# Tuning a minibinder against a DUF2892 domain

The binder covers a largely helical surface on a bacterial DUF2892 domain-containing protein, where nonpolar side chains are interspersed with glutamine and arginine. All structures and binding effects described here are model predictions, not experimental findings.

Target sequence: MSSIQQNSTHHDQADRVRRSTAQPVNQEIDRQTDENIRHFSGMGRSAILQRIDALDREWDVERVLEVNASSLAPSGLLLGLTANRKWFLLPGVVLPFLLQHGLQGWCPPLAILRRLGIRTRGEIDQEKYALLSALEQAPLNTHH

Starting binder, 73 residues: DEEKEEMIEAFEKLIEILKEREDNPIVKAMVDEGEDMLERAKNGEGDDDPYFPPLYNMARFMAFAVLVLEALD

The predicted pose of the binder on its target:
Amino acid sequence: MSSIQQNSTHHDQADRVRRSTAQPVNQEIDRQTDENIRHFSGMGRSAILQRIDALDREWDVERVLEVNASSLAPSGLLLGLTANRKWFLLPGVVLPFLLQHGLQGWCPPLAILRRLGIRTRGEIDQEKYALLSALEQAPLNTHH
Amino acid sequence: DEEKEEMIEAFEKLIEILKEREDNPIVKAMVDEGEDMLERAKNGEGDDDPYFPPLYNMARFMAFAVLVLEALD
């Protein structure tokens, strides 16, 4: 599967994620992004490159949701078989929410992750592209 | 309609229950999101936005969270 197709799918889901996120939460995420851009742009080439590498490693909200669902559902099934049948509720709820997210691009756990500060891939890439642009424009004017 | 009003009442009860556990940051995020969704629903905001998440899906998630918290007791 090409990265272009994956990016297009994430872009559509990211649009829905921001639309369904409370405006103050989006504003705080955007404010922090702008602060990071200003901060690292002023620190010189090495710091910018290190930040870009960190941004490439940062988990977007979609990845966090998918990994948590993939971990919680089997854990709940195992605990339901071994400890208490109430744990079967965990896969019984988590998996339908994951399916809802795949079909609709939103689910309630996603909204919670947003309030915890987890960014979409598009938001992470916005910071990355701004820092790449600063790197190209500022090699002679960086003060350190 | 009447179903929306019943959902709002259930939503408020779930928020009240979850507020007793707000020392958990995940529970606090649920309460904050629920209160915002409730306020928007009471004001009629987002009803016609095809991307606005429905109250019933959030209510089910909060009810699940209550059940999990009680099971962990």
């Amino acid at each position: 599967m090409s990265s272009i197709q994956q990016n297009s799918t994430h872009h559509d889901q990211a649009d829905r994620v921001r639309r369904s996120t409370a405006q103050p939460v989006n504003q705080e995420i955007d404010r922090q992004t702008d602060e990071n851009i200003r901060h690292f742009s002023g620190m010189g080439r090495s710091a910018i490159l290190q930040r870009i590498d960190a941004l490439d490693r940062e988990w977007d909200v979609e990845r966090v949701l998918e990994v948590n669902a993939s971990s919680l559902a089997p854990s709940g099934l195992l605990l339901g078989l071994t400890a208490n049948r109430k744990w079967f509720l965990l896969p019984g709820v988590v998996l339908p929410f994951l399916l809802q997210h795949g079909l609709q691009g939103w689910c309630p756990p996603l909204a919670i992750l947003r309030r915890l500060g987890i960014r979409t891939r598009g938001e992470i890439d916005q910071e990355k592209y701004a820092l790449l642009s600063a790197l190209e424009q500022a090699p002679l004017n960086t003060h350190h | 309609d009447e179903e929306k009003e019943e959902m709002i009442e259930a939503f408020e009860k779930l928020i009240e229950i979850l507020k007793e556990r707000e020392d958990n940051p995940i529970v606090k995020a649920m309460v904050d999101e629920g209160e915002d969704m409730l306020e928007r629903a009471k004001n009629g905001e987002g009803d016609d936005d095809p991307y606005f998440p429905p109250l019933y899906n959030m209510a089910r998630f909060m009810a699940f969270a209550v059940l999990v918290l009680e099971a962990l007791d």

At the outset, the binder's second helix meets target Ala111, Ile112 and Arg115. The following loop touches target Arg19 and Trp106, and the third helix lies across target Val93, Phe97, Gln100, Pro108, Pro109 and Ile112. Each step mutates the running best and is compared with it.

## 1. M30I and E33I

What happens when M30I and E33I put two isoleucines in the binder's second helix?

Result: Predicted binding is much weaker, and the starting design stays. Binder Met30 rests against target Ile112, while binder Glu33 touches target Ala111 and forms a salt bridge with Arg115. The variant cannot be placed reliably on the target. Isoleucine cannot pair with arginine's charge, a plausible cause, although either mutation could contribute.

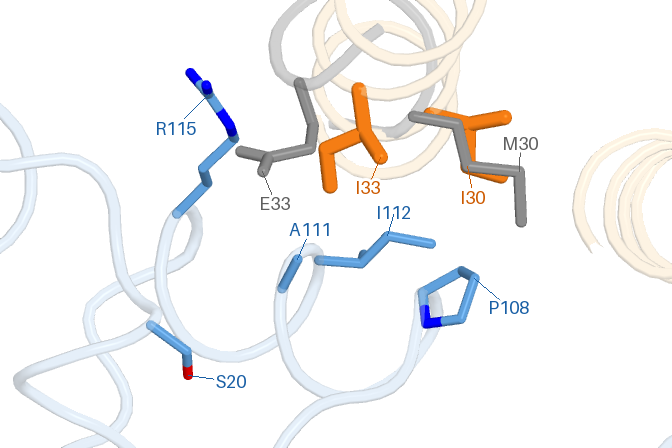
M30I and E33I near target Ala111, Ile112 and Arg115, with old side chains in gray, new ones in orange and target residues in blue. Only one of the repeated predictions is pictured each time, with dashes for its possible hydrogen bonds; the text follows the consensus of the predictions, so the two can differ.

## 2. E33R

How does the second helix respond to a charge reversal, E33R?

Result: This mutation leaves predicted binding far weaker and is dropped. Where binder Glu33 offers a negative charge to target Arg115, arginine would bring a positive one. No dependable binding arrangement emerges, consistent with an attraction turning into a repulsion.

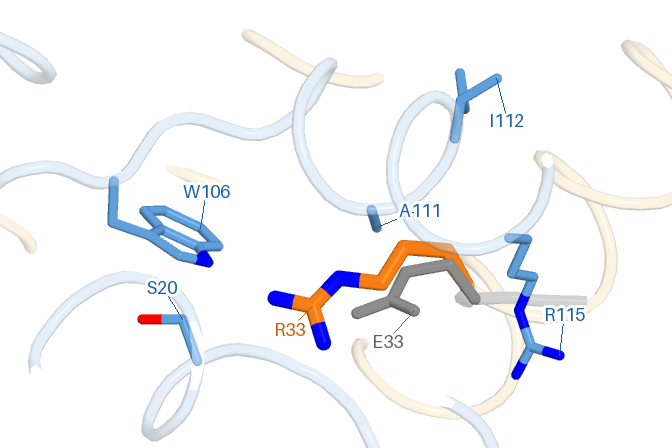
E33R with target Ala111, Ile112 and Arg115.

## 3. E33Q

What about E33Q, an amide at the same position?

Result: Again predicted binding is much weaker, so the binder keeps Glu33. Glutamine has nearly the shape of glutamate and can form hydrogen bonds, yet the model finds no convincing complex. Together with the other substitutions here, this suggests that the negative charge facing target Arg115 is what matters.

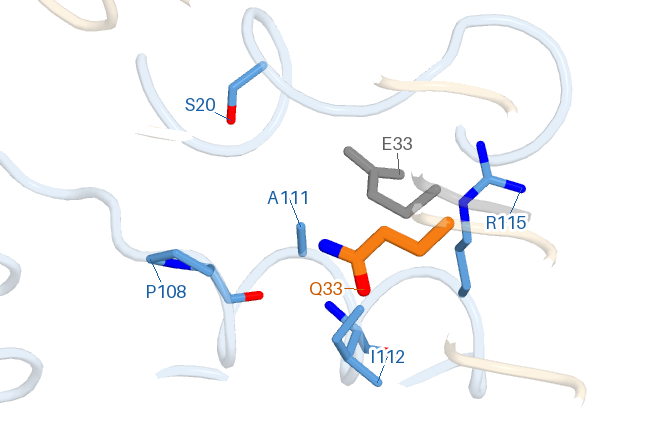
E33Q laid onto the earlier design's pose, near target Ala111, Ile112 and Arg115.

## 4. D48N and D49I

What follows when D48N and D49I replace two acids in the binder's loop?

Result: Predicted binding is stronger, and this variant becomes the running best. Neither aspartate has a consistent target contact. Now binder Ile49 lies against target Gln104 and Trp106, while binder Asn48 grazes target Arg19 and Ser20.

The binder also shifts: its Asp36 gains a salt bridge with target Arg115, and its Pro50 and Phe52 reach target Gln104. A less charged loop may settle more easily beside the tryptophan, but the gain cannot be assigned to either mutation alone.

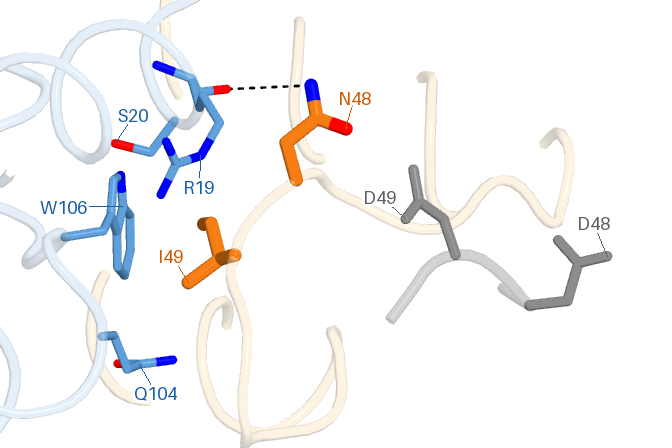
D48N and D49I near target Arg19, Ser20, Gln104 and Trp106, with the old binder laid onto the new pose.

## 5. M37G and F52L

How does the binder fare with M37G in its second helix and F52L in its loop?

Result: The pair gives weaker predicted binding and is not kept. Binder Met37 touches target Trp106, and binder Phe52 touches target Gln104. Neither smaller replacement holds a lasting contact, and binder Pro50 loses Gln104 too. Lost packing is a likely explanation, and glycine may also loosen the helix.

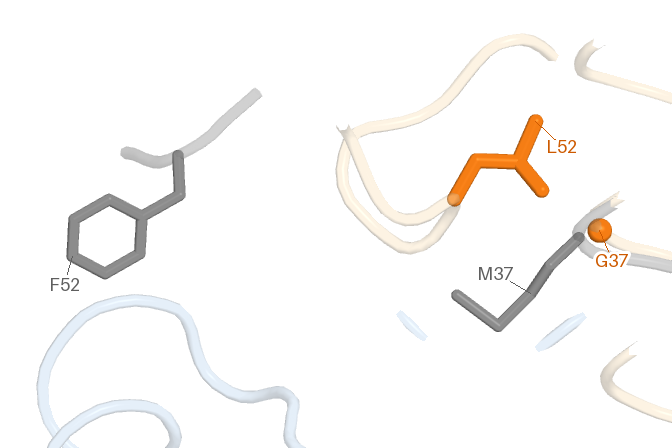
M37G and F52L with the old binder laid onto the new pose, where no target residue is close enough to be drawn.

## 6. Y51I

What does Y51I, trading a ring for a branched side chain, do in the loop?

Result: With isoleucine, predicted binding is stronger, making this the running best. Binder Tyr51 touches target Leu103 and Gln104, whereas Ile51 keeps only Gln104. Binder Pro50 also loses its contact with that glutamine. The contacts do not explain the improvement.

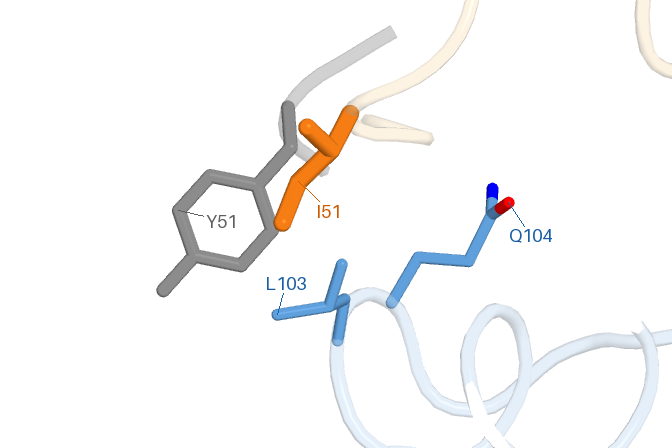
Y51I beside target Leu103 and Gln104.

## 7. M30E, I51Y and R60A

What comes of combining M30E in the second helix, I51Y in the loop and R60A in the third helix?

Result: Predicted binding is stronger, and all three mutations enter the running best. Binder Glu30 touches target Ile112, as methionine did. The restored binder Tyr51 regains target Leu103 and keeps Gln104, now also hydrogen bonding to it through the binder's backbone. Binder Ala60 retains only target Pro108, giving up the arginine's contacts with Pro96 and Phe97 and its hydrogen bond to the Val93 backbone.

Removing a long, charged side chain from this nonpolar patch may let the helix sit more comfortably. That remains an inference, since R60A is not tested alone.

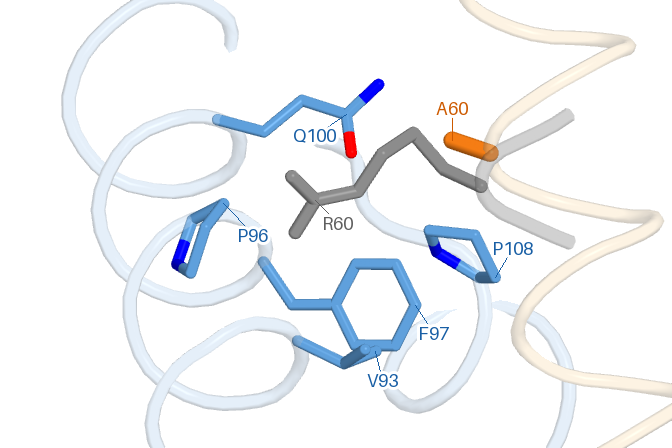
R60A with target Val93, Pro96, Phe97, Gln100 and Pro108.

## 8. F64V

What is the effect of a smaller nonpolar residue, F64V, in the third helix?

Result: Predicted binding becomes far weaker, and the mutation is discarded. Binder Phe64 spans target Phe97, Pro108, Pro109 and Ile112. With valine, the binder's placement is uncertain. A broad aromatic ring probably fills this hydrophobic patch in a way that a short, branched side chain cannot.

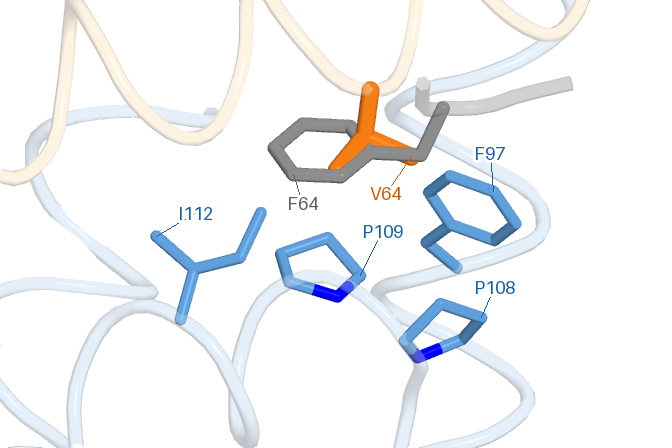
F64V among target Phe97, Pro108, Pro109 and Ile112.

## 9. G46Y

What happens when G46Y adds a ring to the binder's loop?

Result: The variant has much weaker predicted binding and is set aside. Neither glycine nor tyrosine here makes steady contact with the target, but the binder moves. Its Asn57 loses a hydrogen bond to target Gln104 and contact with Trp106, instead resting against Gln100 and Pro108. Binder Pro54 picks up target Trp106, and binder Ala60 leaves target Pro108. Glycine may allow a loop shape that tyrosine disfavors, affecting the interface from a distance.

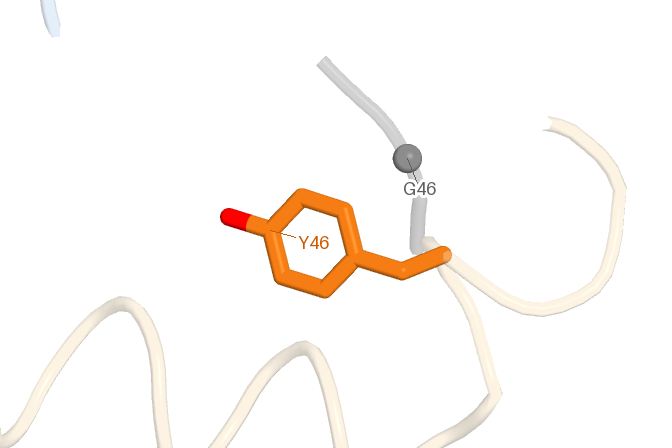
G46Y with the old binder laid onto the new pose, where no target residue is near enough to be drawn.

## 10. A63M

How does a longer side chain, A63M, suit the third helix?

Result: Weaker predicted binding leaves the running best unchanged. Binder Ala63 only brushes target Phe97, while Met63 reaches target Val93. That pairing looks chemically reasonable, so the contacts offer no clear reason for the decline.

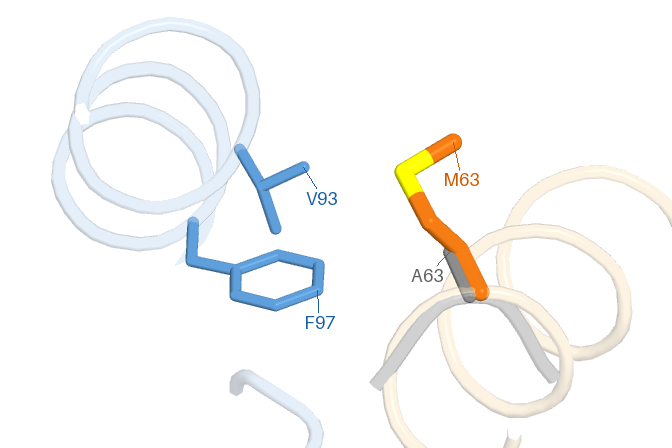
A63M beside target Val93 and Phe97.

## 11. A10E and F52Y

What do A10E in the first helix and F52Y in the loop do together?

Result: They make predicted binding much weaker, and neither is kept. Binder Ala10 has no regular target contact. Binder Phe52 by now nestles against target Gln100, Leu103 and Gln104, with its backbone hydrogen bonded to Gln104. The variant has no reliable placement. Position 52 is the likelier cause, though this step cannot separate the two.

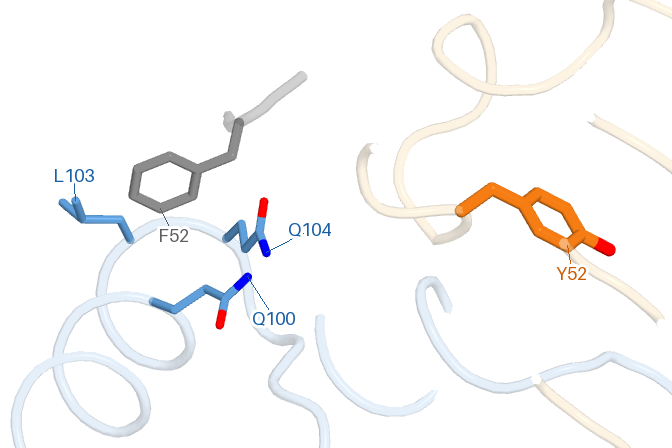
F52Y laid onto the earlier design's pose, near target Gln100, Leu103 and Gln104.

## 12. F52Y

What does F52Y do by itself?

Result: Predicted binding is again far weaker, so binder Phe52 stays. One added hydroxyl is enough to leave the complex uncertain. The space beside target Gln100, Leu103 and Gln104 may lack room or a hydrogen-bonding partner for it. With leucine also losing contact in step 5, the position seems to suit a plain phenyl ring.

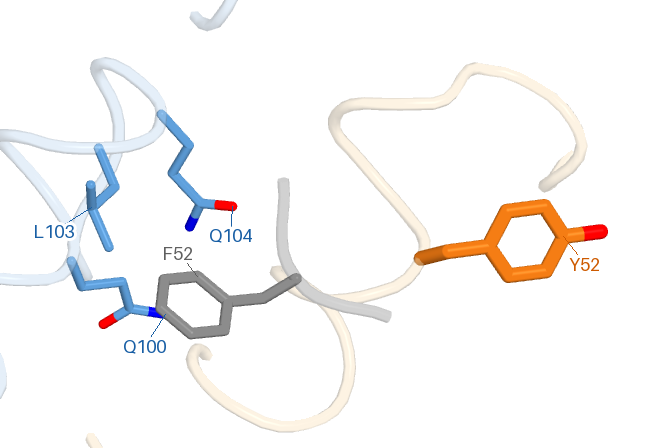
F52Y alone, laid onto the earlier design's pose beside target Gln100, Leu103 and Gln104.

## 13. Y56F, N57D and F64V

How does the third helix respond to Y56F, N57D and F64V combined?

Result: Much weaker predicted binding keeps this trio out of the running best. Binder Phe56 only skims target Gln100, which the tyrosine rests against. Binder Asp57 retains the asparagine's hydrogen bond to Gln100 and its contact with target Trp106, but loses the hydrogen bond to Gln104, perhaps because a carboxylate cannot donate one.

Binder Val64 touches target Phe97, Pro108 and Pro109 but misses Ile112, and binder Tyr51 loses target Leu103. Since F64V alone is very costly, the effects of the other two mutations remain unclear.

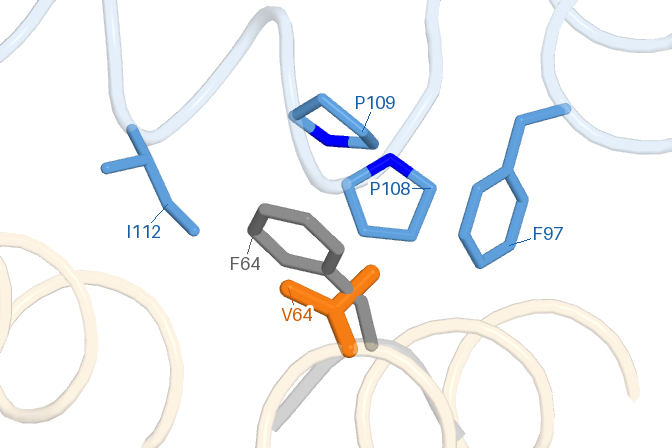
F64V with target Phe97, Pro108, Pro109 and Ile112.

## 14. E9K and F52Y

What if F52Y is paired with E9K, a charge reversal in the first helix?

Result: Predicted binding comes out far weaker, and both are dropped. Binder Glu9 has no persistent target contact, while binder Phe52 sits against target Gln100, Leu103 and Gln104. As with F52Y alone, the model cannot settle on a complex, so little is learned about the lysine.

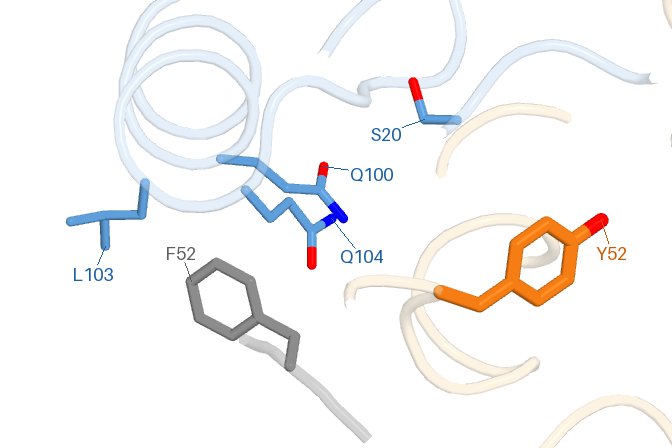
F52Y laid onto the earlier design's pose, with target Ser20, Gln100, Leu103 and Gln104.

## 15. N57Y, A60R and L67D

What follows from N57Y, A60R and L67D along the third helix?

Result: The running best stands, as predicted binding is much weaker. Binder Asn57 hydrogen bonds to target Gln100 and Gln104 and touches Trp106. Binder Ala60 meets target Pro108, and binder Leu67 meets target Val93. The variant finds no trustworthy position. Tyrosine may crowd the glutamines, while arginine and aspartate bring charges to nonpolar partners, but their separate effects are unknown.

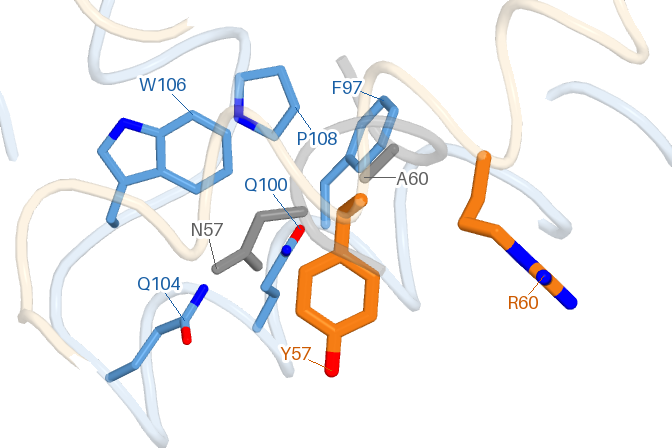
N57Y and A60R laid onto the earlier design's pose, near target Phe97, Gln100, Gln104, Trp106 and Pro108.

## 16. D32W and D36Y

How do two aromatics, D32W and D36Y, fare in the second helix?

Result: Predicted binding is far weaker with this pair, which is not carried forward. Binder Asp32 lies against target Arg115, and binder Asp36 forms a salt bridge with it. Aromatic rings can stack with arginine, but no reliable complex appears here. Lost negative charge, added bulk or both could be responsible.

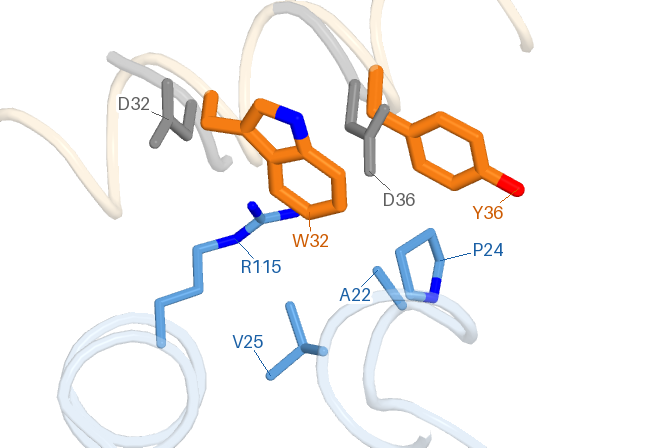
D32W and D36Y laid onto the earlier design's pose, near target Ala22, Pro24, Val25 and Arg115.

## 17. F52W, N57H and F64A

What happens with F52W in the loop plus N57H and F64A in the third helix?

Result: These give much weaker predicted binding, and none is retained. Tryptophan enlarges binder Phe52 beside target Leu103, histidine replaces the binder amide linking target Gln100 and Gln104, and alanine removes the ring covering target Phe97, Pro108, Pro109 and Ile112. The binder's placement becomes uncertain. Each mutation plausibly disturbs the fit, but none is isolated.

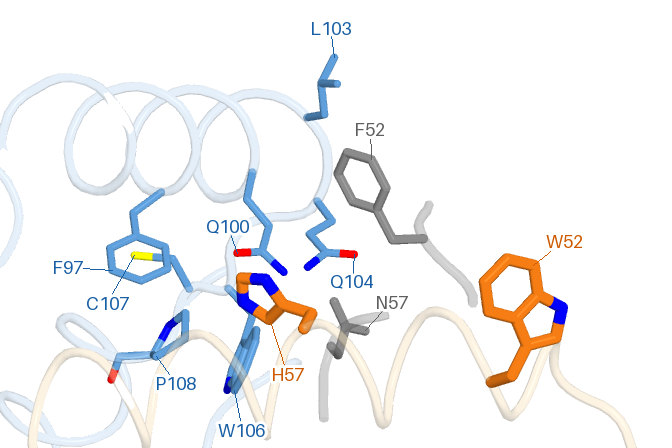
F52W and N57H laid onto the earlier design's pose, near target Gln100, Leu103, Gln104 and Trp106.

## Which design comes out best?

The design from step 7 is best overall, with a confidently modelled interface and much stronger predicted binding than the start. It carries M30E, D48N, D49I and R60A, with position 51 back to tyrosine.

Final binder: DEEKEEMIEAFEKLIEILKEREDNPIVKAEVDEGEDMLERAKNGEGDNIPYFPPLYNMAAFMAFAVLVLEALD

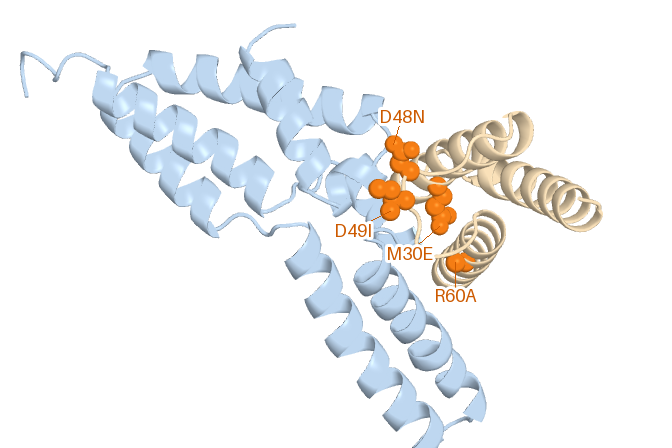
The final complex, with the target in pale blue, the binder in pale orange and side chains that differ from the start as orange spheres.

## What does this target want from a binder?

The predictions favor negative charge facing target Arg115. Binder Glu33 is the clearest case: it forms a salt bridge there and, in the final design, also hydrogen bonds to target Trp106. Binder Asp36 and Asp32 flank the same arginine.

Around target Gln100, Leu103 and Gln104, they favor phenylalanine at binder position 52, with Asn57 hydrogen bonding to both glutamines. Binder Tyr51 and Tyr56 add packing, though position 51 also accepts isoleucine. Binder Met37 covers target Trp106.

Over target Phe97, Pro108, Pro109 and Ile112, they favor a large hydrophobic side chain, binder Phe64. The best design supports it with a small Ala60, Phe61 beside target Pro108 and Leu67 beside target Val93. It also has uncharged residues at loop positions 48 and 49, although neither is among its final contacts.

The predictions argue against neutralizing or reversing binder Glu33, adding a hydroxyl to Phe52, shrinking Phe64, lengthening Ala63 to methionine or replacing Gly46 with tyrosine.